Our target was a bacterial protein containing a HotDog ACOT-type domain, a fold known from acyl-CoA thioesterases. The site was a largely hydrophobic patch of strands, bordered by loops and a little helix, and the binder was a nanobody.

The target sequence, possibly one domain of the protein: MNHEIDNNLQPEGELSLLLPAGSDATNMFGDVFGGWVSAKMVQASEIYAAKLSKGRVSTVSIGQMAFMSPVREGTVMSFYTKLIESGRSSLRVSVEAWGCCPDGSELRKVTETECVQVAIDGHGHIRDIAAFD

The starting nanobody: EVQLVESGGGLVQPGGSLTLSCAASGFTDKTSLSAWYRQAPGKKRELVAGIGDNDFAYYMDSVKGRFTISRDNAKNSVYLQMNSLRAEDTAVYYCATMFLKGKKFKAVWGQGTLVTVSS

Backbone model:
Amino acid sequence: MNHEIDNNLQPEGELSLLLPAGSDATNMFGDVFGGWVSAKMVQASEIYAAKLSKGRVSTVSIGQMAFMSPVREGTVMSFYTKLIESGRSSLRVSVEAWGCCPDGSELRKVTETECVQVAIDGHGHIRDIAAFD
Amino acid sequence: EVQLVESGGGLVQPGGSLTLSCAASGFTDKTSLSAWYRQAPGKKRELVAGIGDNDFAYYMDSVKGRFTISRDNAKNSVYLQMNSLRAEDTAVYYCATMFLKGKKFKAVWGQGTLVTVSS
Repeated sequence: MNHEIDNNLQPEGELSLLLPAGSDATNMFGDVFGGWVSAKMVQASEIYAAKLSKGRVSTVSIGQMAFMSPVREGTVMSFYTKLIESGRSSLRVSVEAWGCCPDGSELRKVTETECVQVAIDGHGHIRDIAAFD
Repeated sequence: EVQLVESGGGLVQPGGSLTLSCAASGFTDKTSLSAWYRQAPGKKRELVAGIGDNDFAYYMDSVKGRFTISRDNAKNSVYLQMNSLRAEDTAVYYCATMFLKGKKFKAVWGQGTLVTVSS
């Protein structure tokens, strides 16, 4: 009783993006491109940071990613975001990517990284972030 | 609690069409995915199509171009239009909604509706 009991380990953070890895994410063998996953992690961090900063953001850094589990076509990907720290105009966001097997039976961590988002105005210039709610 | 009820399954000839419906009762978090899965005899349940809360639709390679998933938020319903049906599409089709409840990822499944494609 062992592994399944310890499977109380769950994603940390707010669910910011949820989508299946469809035909647009895979090669001819049904394997999901790591680049597709990486792009969705950045997208999740931008969605989250834009919500927190109440406006436009721009990605200024993307951390390292080590892929812990393979991703197959039909995997439902969920992306969890958490604020690590914030500055006057910046947000460091932790992103965890998790996948549900195509048959729906198991949730497994795929990768994680940190992204830095910078708040910008309508002209692309850096702006201050209002107080967080 | 969310409940899902599928309907629209039945017997159809190859090349025919069916529309599956999934009616939801109850509410989920804003970030959710509605999906259709299917399970043929002797095979694992597999994802067929999904639609996110932003209405982007996603399709597996085996059904792309033949199946269309859509949503009617006013009726809390998700639909799967299946065209150009083939024998290999024969399966029990399940509606699913996936979401976060508290801090845990959850999936809710319907009871399934049988689609048989046979001459």

Numbering runs sequentially along each chain, not by an antibody scheme. Nothing was measured in a lab: the structures were computed, and each effect was judged from the predicted interface.

At the start, binder L33 in CDR1 lay against target L18, L19, P20 and V76, and binder Y58 in CDR2 shared L19 and P20. In CDR3, M98 met target V76, L100 met L15 and Y80, and F105 met L18 and L107. Binder T31 also touched target L15, while the framework covered the area around target S23 and G74. Each design was built on the running best and compared with it.

We begin with L33W, which was predicted to be severely damaging. The tryptophan kept target V76 and reached C100, but gave up L18, L19 and P20, and the nanobody sat in a different pose. The indole was probably too large for the space that leucine had filled.

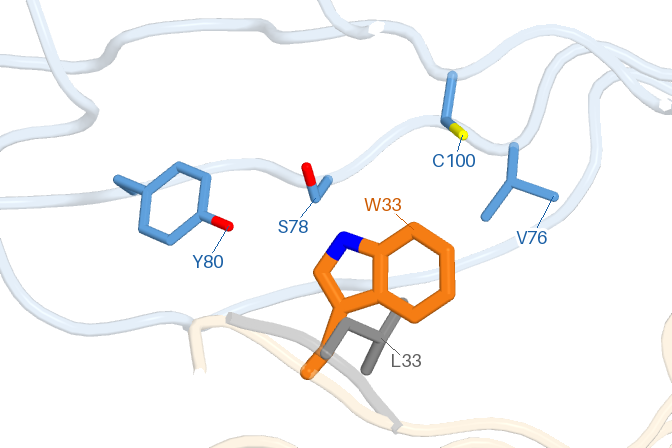
L33W near target V76, S78, Y80 and C100, with the old binder laid onto the new pose, the old side chain gray, the new one orange and target residues blue. These views use one predicted model apiece and draw its polar contacts as dashes; the text goes by what most predictions agree on, which may be fewer bonds.

For T31F/K103D/F105T, the prediction was also heavy damage. Binder T31 had rested on target L15, K103 had grazed Q10, and F105 had covered L18 and L107. The variant could not be placed reliably. Putting a small, polar threonine opposite two leucines may have hurt, but the three mutations cannot be separated.

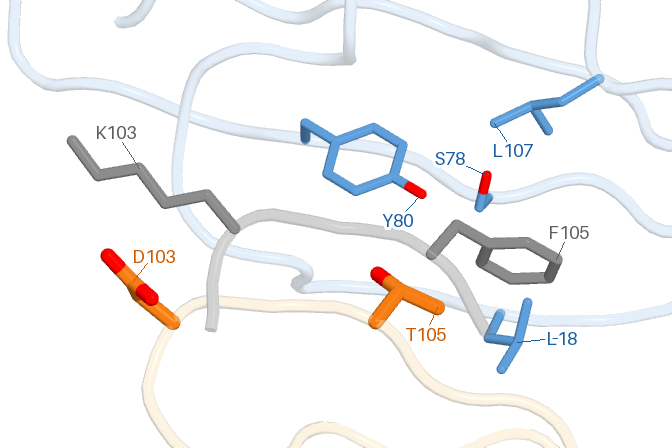
F105T and K103D laid onto the earlier design's pose, with target L18, S78, Y80 and L107.

N54D, in CDR2, was predicted to be advantageous and became the running best. It added a negative charge with little change in shape. Neither asparagine nor aspartate made a lasting contact with the target, so the contacts do not explain the gain.

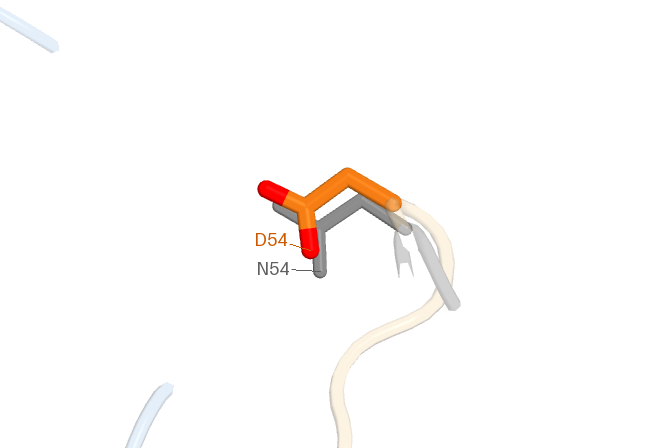
N54D, with no target residue near enough to be drawn.

On that background came L33N/Y58P/K103L, predicted to be strongly damaging. No dependable pose emerged, so we can reason only from the old contacts. Binder L33 and Y58 had both covered target L19 and P20, while K103 had only brushed Q10. A polar amide and a backbone-restricting proline plausibly spoiled that hydrophobic cover, though neither was tested alone.

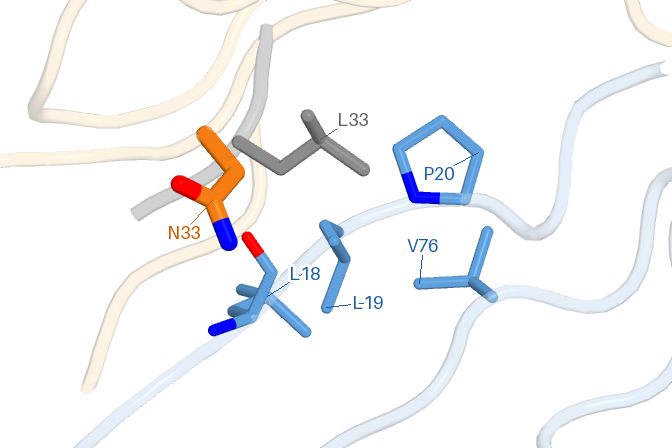
L33N laid onto the earlier design's pose, with target L18, L19, P20 and V76.

The single CDR2 mutation Y59Q was predicted to do severe damage. In the running best, this tyrosine only skimmed target G22 and S23. Glutamine held no steady contact, and elsewhere binder F105 came off target L18. So light a touch hardly explains so large an effect; perhaps the ring supported the nanobody's own structure.

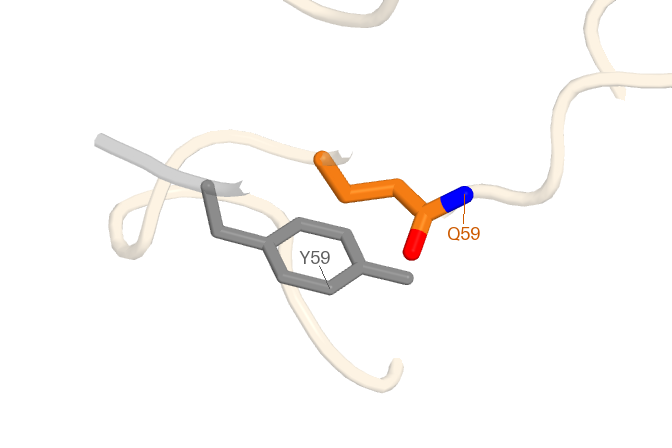
Y59Q, with no target residue within drawing distance.

Y58H/F105L came out as advantageous in the prediction and was carried forward alongside N54D. Histidine kept the tyrosine's contacts with target L19 and P20. Leucine at binder position 105 touched only target L18, where phenylalanine had also reached C100 and L107. Elsewhere, binder D53 settled against target L17 and hydrogen-bonded to the backbone of L18, while binder T31 lost target L15 and binder L100 lost target Y80. The new hydrogen bonds may have outweighed the lost packing, but neither mutation can be credited alone.

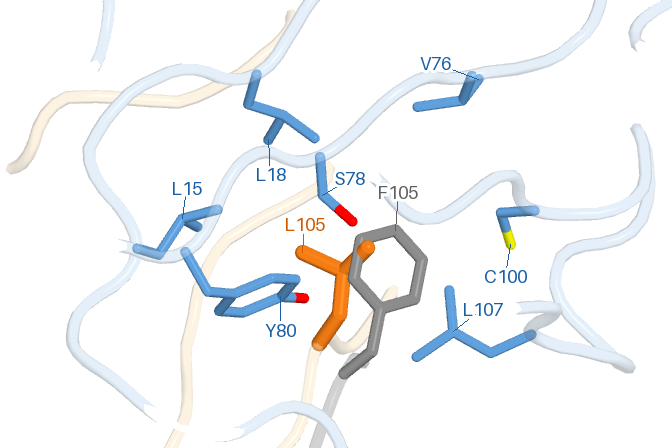
F105L among target L15, L18, V76, S78, Y80, C100 and L107.

Next, H58Y/M98F/K104G was predicted to be advantageous, and it took over as the running best. The restored tyrosine still lay on target L19 and P20. Binder F98 kept methionine's contact with target V76 and added C100, as a broad ring might on a nonpolar surface. Binder K104 had grazed target Q10, whereas glycine lightly touched P11, Y80 and L107.

The pose shifted too. Binder T31 regained target L15, framework Y37 hydrogen-bonded to the backbone of target G74, and binder D53 lost its recent contacts. Binder K44 came near target R72, a pairing of like charges. Better packing and a more flexible CDR3 are reasonable explanations, but the gain belongs to the set.

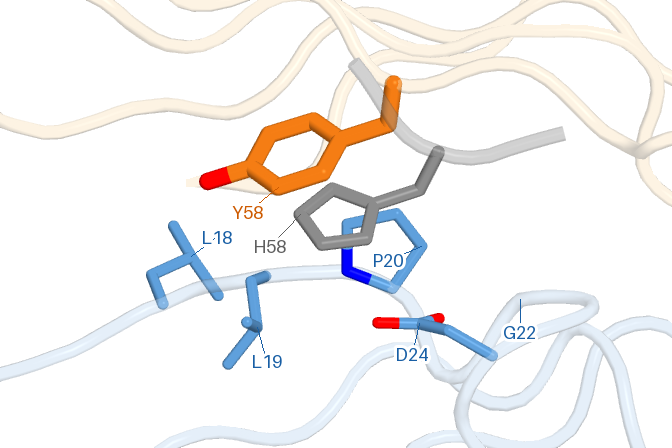
H58Y beside target L18, L19, P20, G22 and D24.

The reversion L105F was predicted to be tolerated, with essentially no change, so the running best kept its leucine. Leucine had touched target L18 and L107; phenylalanine touched S78, C100 and L107. Apparently either hydrophobic side chain could serve here, trading one neighbour for others.

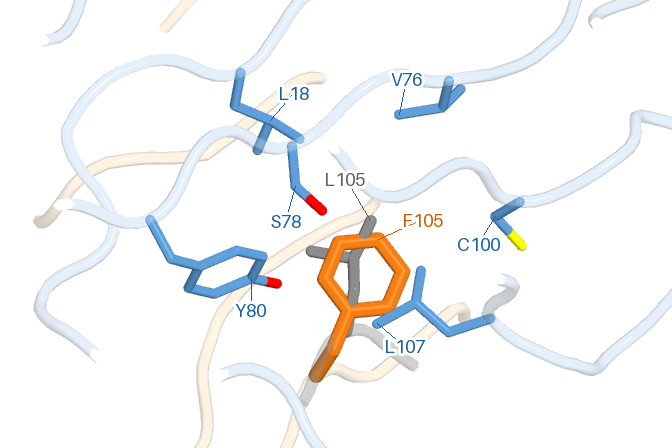
L105F with target L18, V76, S78, Y80, C100 and L107.

With S32T/L33V/F98Y, the predicted damage was large. Threonine, like serine, only grazed target L18. Valine kept L18 but lost L19, P20 and V76, while binder Y98 retained target V76 and C100 and added a hydrogen bond to the backbone of P102. As the pose shifted, binder D53 recovered target L17 and L18, but binder T31, M60 and K44 moved away from target L15, G22 and R72, respectively. The shorter valine is a plausible culprit, and the added hydrogen bonds did not rescue the design.

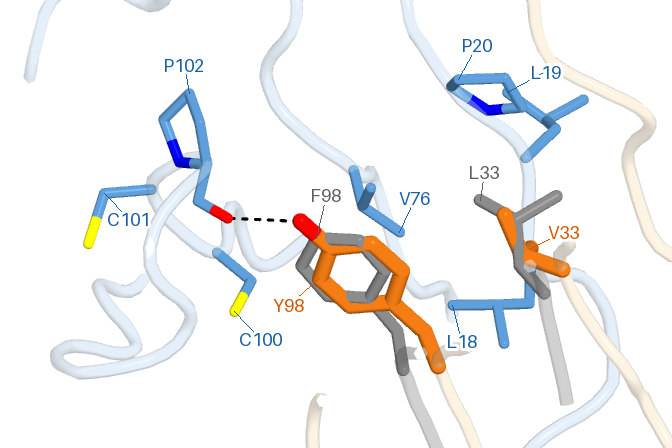
L33V and F98Y with target L18, L19, P20, V76, C100, C101 and P102.

S32P, in CDR1, was predicted to be damaging. Proline pressed against target L18, which serine had scarcely reached, but neighbouring binder T31 lost target L15. The rigid ring may have reshaped the loop, gaining one contact at the expense of another.

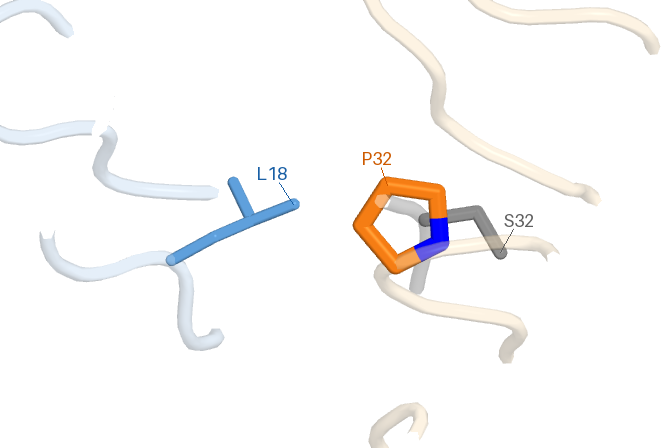
S32P beside target L18.

The pair S32Y/Y58F was predicted to be highly damaging and gave no trustworthy pose. One mutation put a bulky ring where serine had just brushed target L18. The other removed the hydroxyl from the ring lying on target L19 and P20. Either or both could have been responsible.

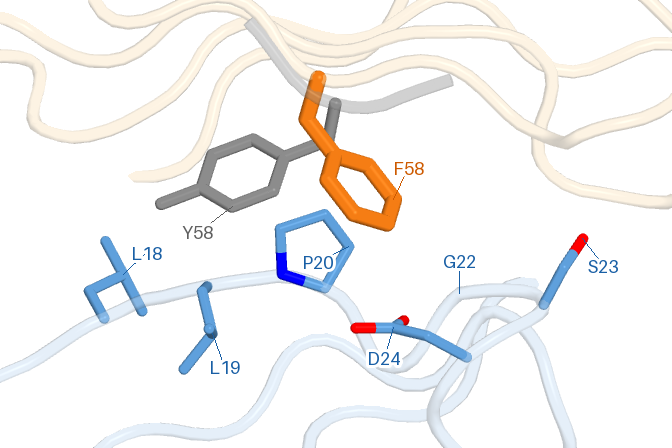
Y58F with target L18, L19, P20, G22, S23 and D24.

What about S32F on its own? It was predicted to be damaging. Phenylalanine went beyond serine's faint contact to lie against both target L15 and L18, yet binder T31 again lost L15. As with proline, more contact at position 32 seemed to disturb the seating of CDR1.

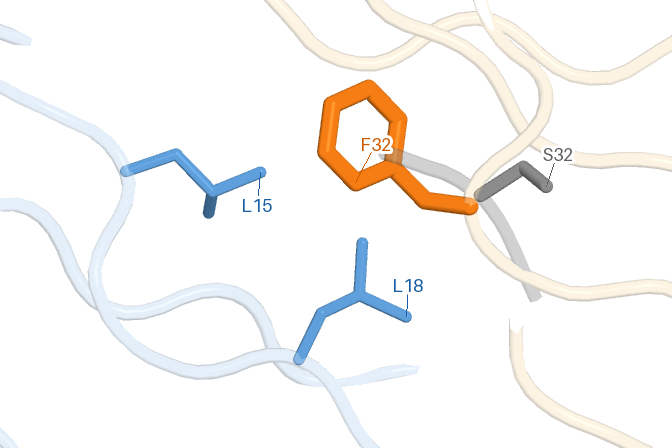
S32F with target L15 and L18.

T31S/L33T/Y58L brought severe predicted damage, and no reliable placement was found. The original residues had together covered target L15, L18, L19, P20 and V76. All three replacements offered less nonpolar surface, which probably left too little to hold this patch, although their individual shares are unknown.

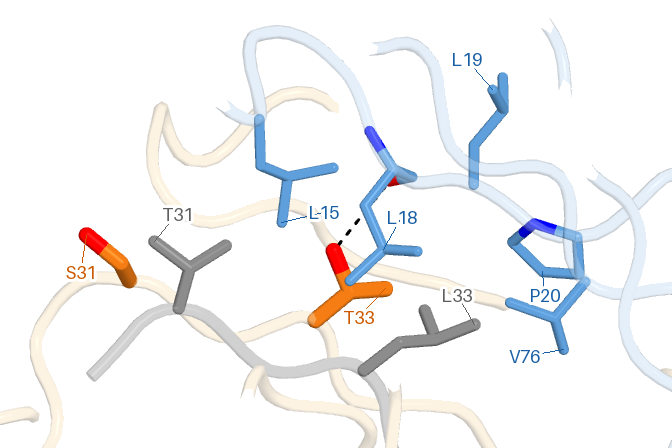
L33T and T31S with target L15, L18, L19, P20 and V76.

In CDR3, L100G/A107L was predicted to be damaging. Glycine barely reached target L15, on which leucine had rested. Binder A107 had skimmed target C100, and its replacement met target G104 instead. The pose moved and the framework contacts rearranged: binder Y59 gained a backbone hydrogen bond with target S23, binder D61 switched its own from target S23 to E73, and binder Y37 lost its bond to target G74. Uncovering L15 may have cost more than the new contacts returned.

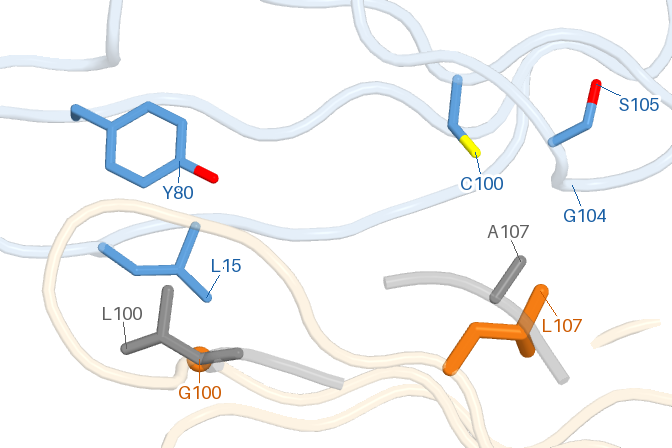
A107L and L100G with target L15, Y80, C100, G104 and S105.

L33P/F98W/G104D was predicted to be very damaging, leaving no credible pose to inspect. Proline replaced the leucine spanning target L18, L19, P20 and V76, tryptophan enlarged the ring facing V76 and C100, and aspartate put a charge where glycine had grazed P11, Y80 and L107. Any of these could have upset the fit.

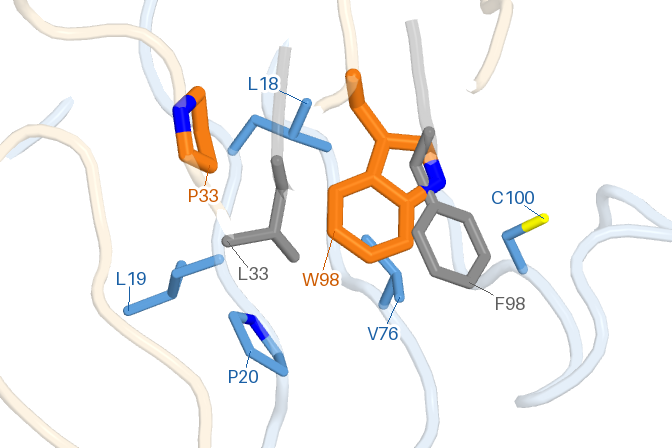
L33P and F98W with target L18, L19, P20, V76 and C100.

The best design overall was therefore the one produced by H58Y/M98F/K104G, which differed from the start by N54D/M98F/K104G/F105L. Its interface was modelled with confidence and was predicted to be far better than the starting one.

Its sequence: EVQLVESGGGLVQPGGSLTLSCAASGFTDKTSLSAWYRQAPGKKRELVAGIGDDDFAYYMDSVKGRFTISRDNAKNSVYLQMNSLRAEDTAVYYCATFFLKGKGLKAVWGQGTLVTVSS

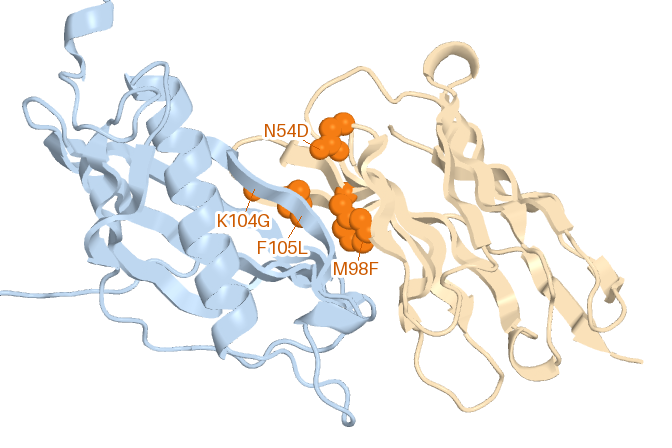
The whole final complex, with the target pale blue, the binder pale orange and the side chains that differ from the start as orange spheres.

So what does this target want? The predictions favored well-fitted hydrophobic cover, centred on leucine at binder position 33 against target L18, L19, P20 and V76. Around it, they favored a ring at 58 over target L19 and P20, with tyrosine and histidine both appearing in improved designs, and leucine or phenylalanine at 105 against target L107. The best design also placed F98 on target V76 and C100, T31 and L100 on target L15, and framework Y37, L47 and W109 along the target's loops. Aspartate was favored over asparagine at binder position 54, for reasons the contacts did not reveal.

The predictions argued against proline or a bulky ring at binder position 32, and against exchanging Y59 for glutamine, although neither position made much contact. Above all, they favored leaving binder L33 alone: every design that replaced it fared far worse, though only tryptophan was tested by itself.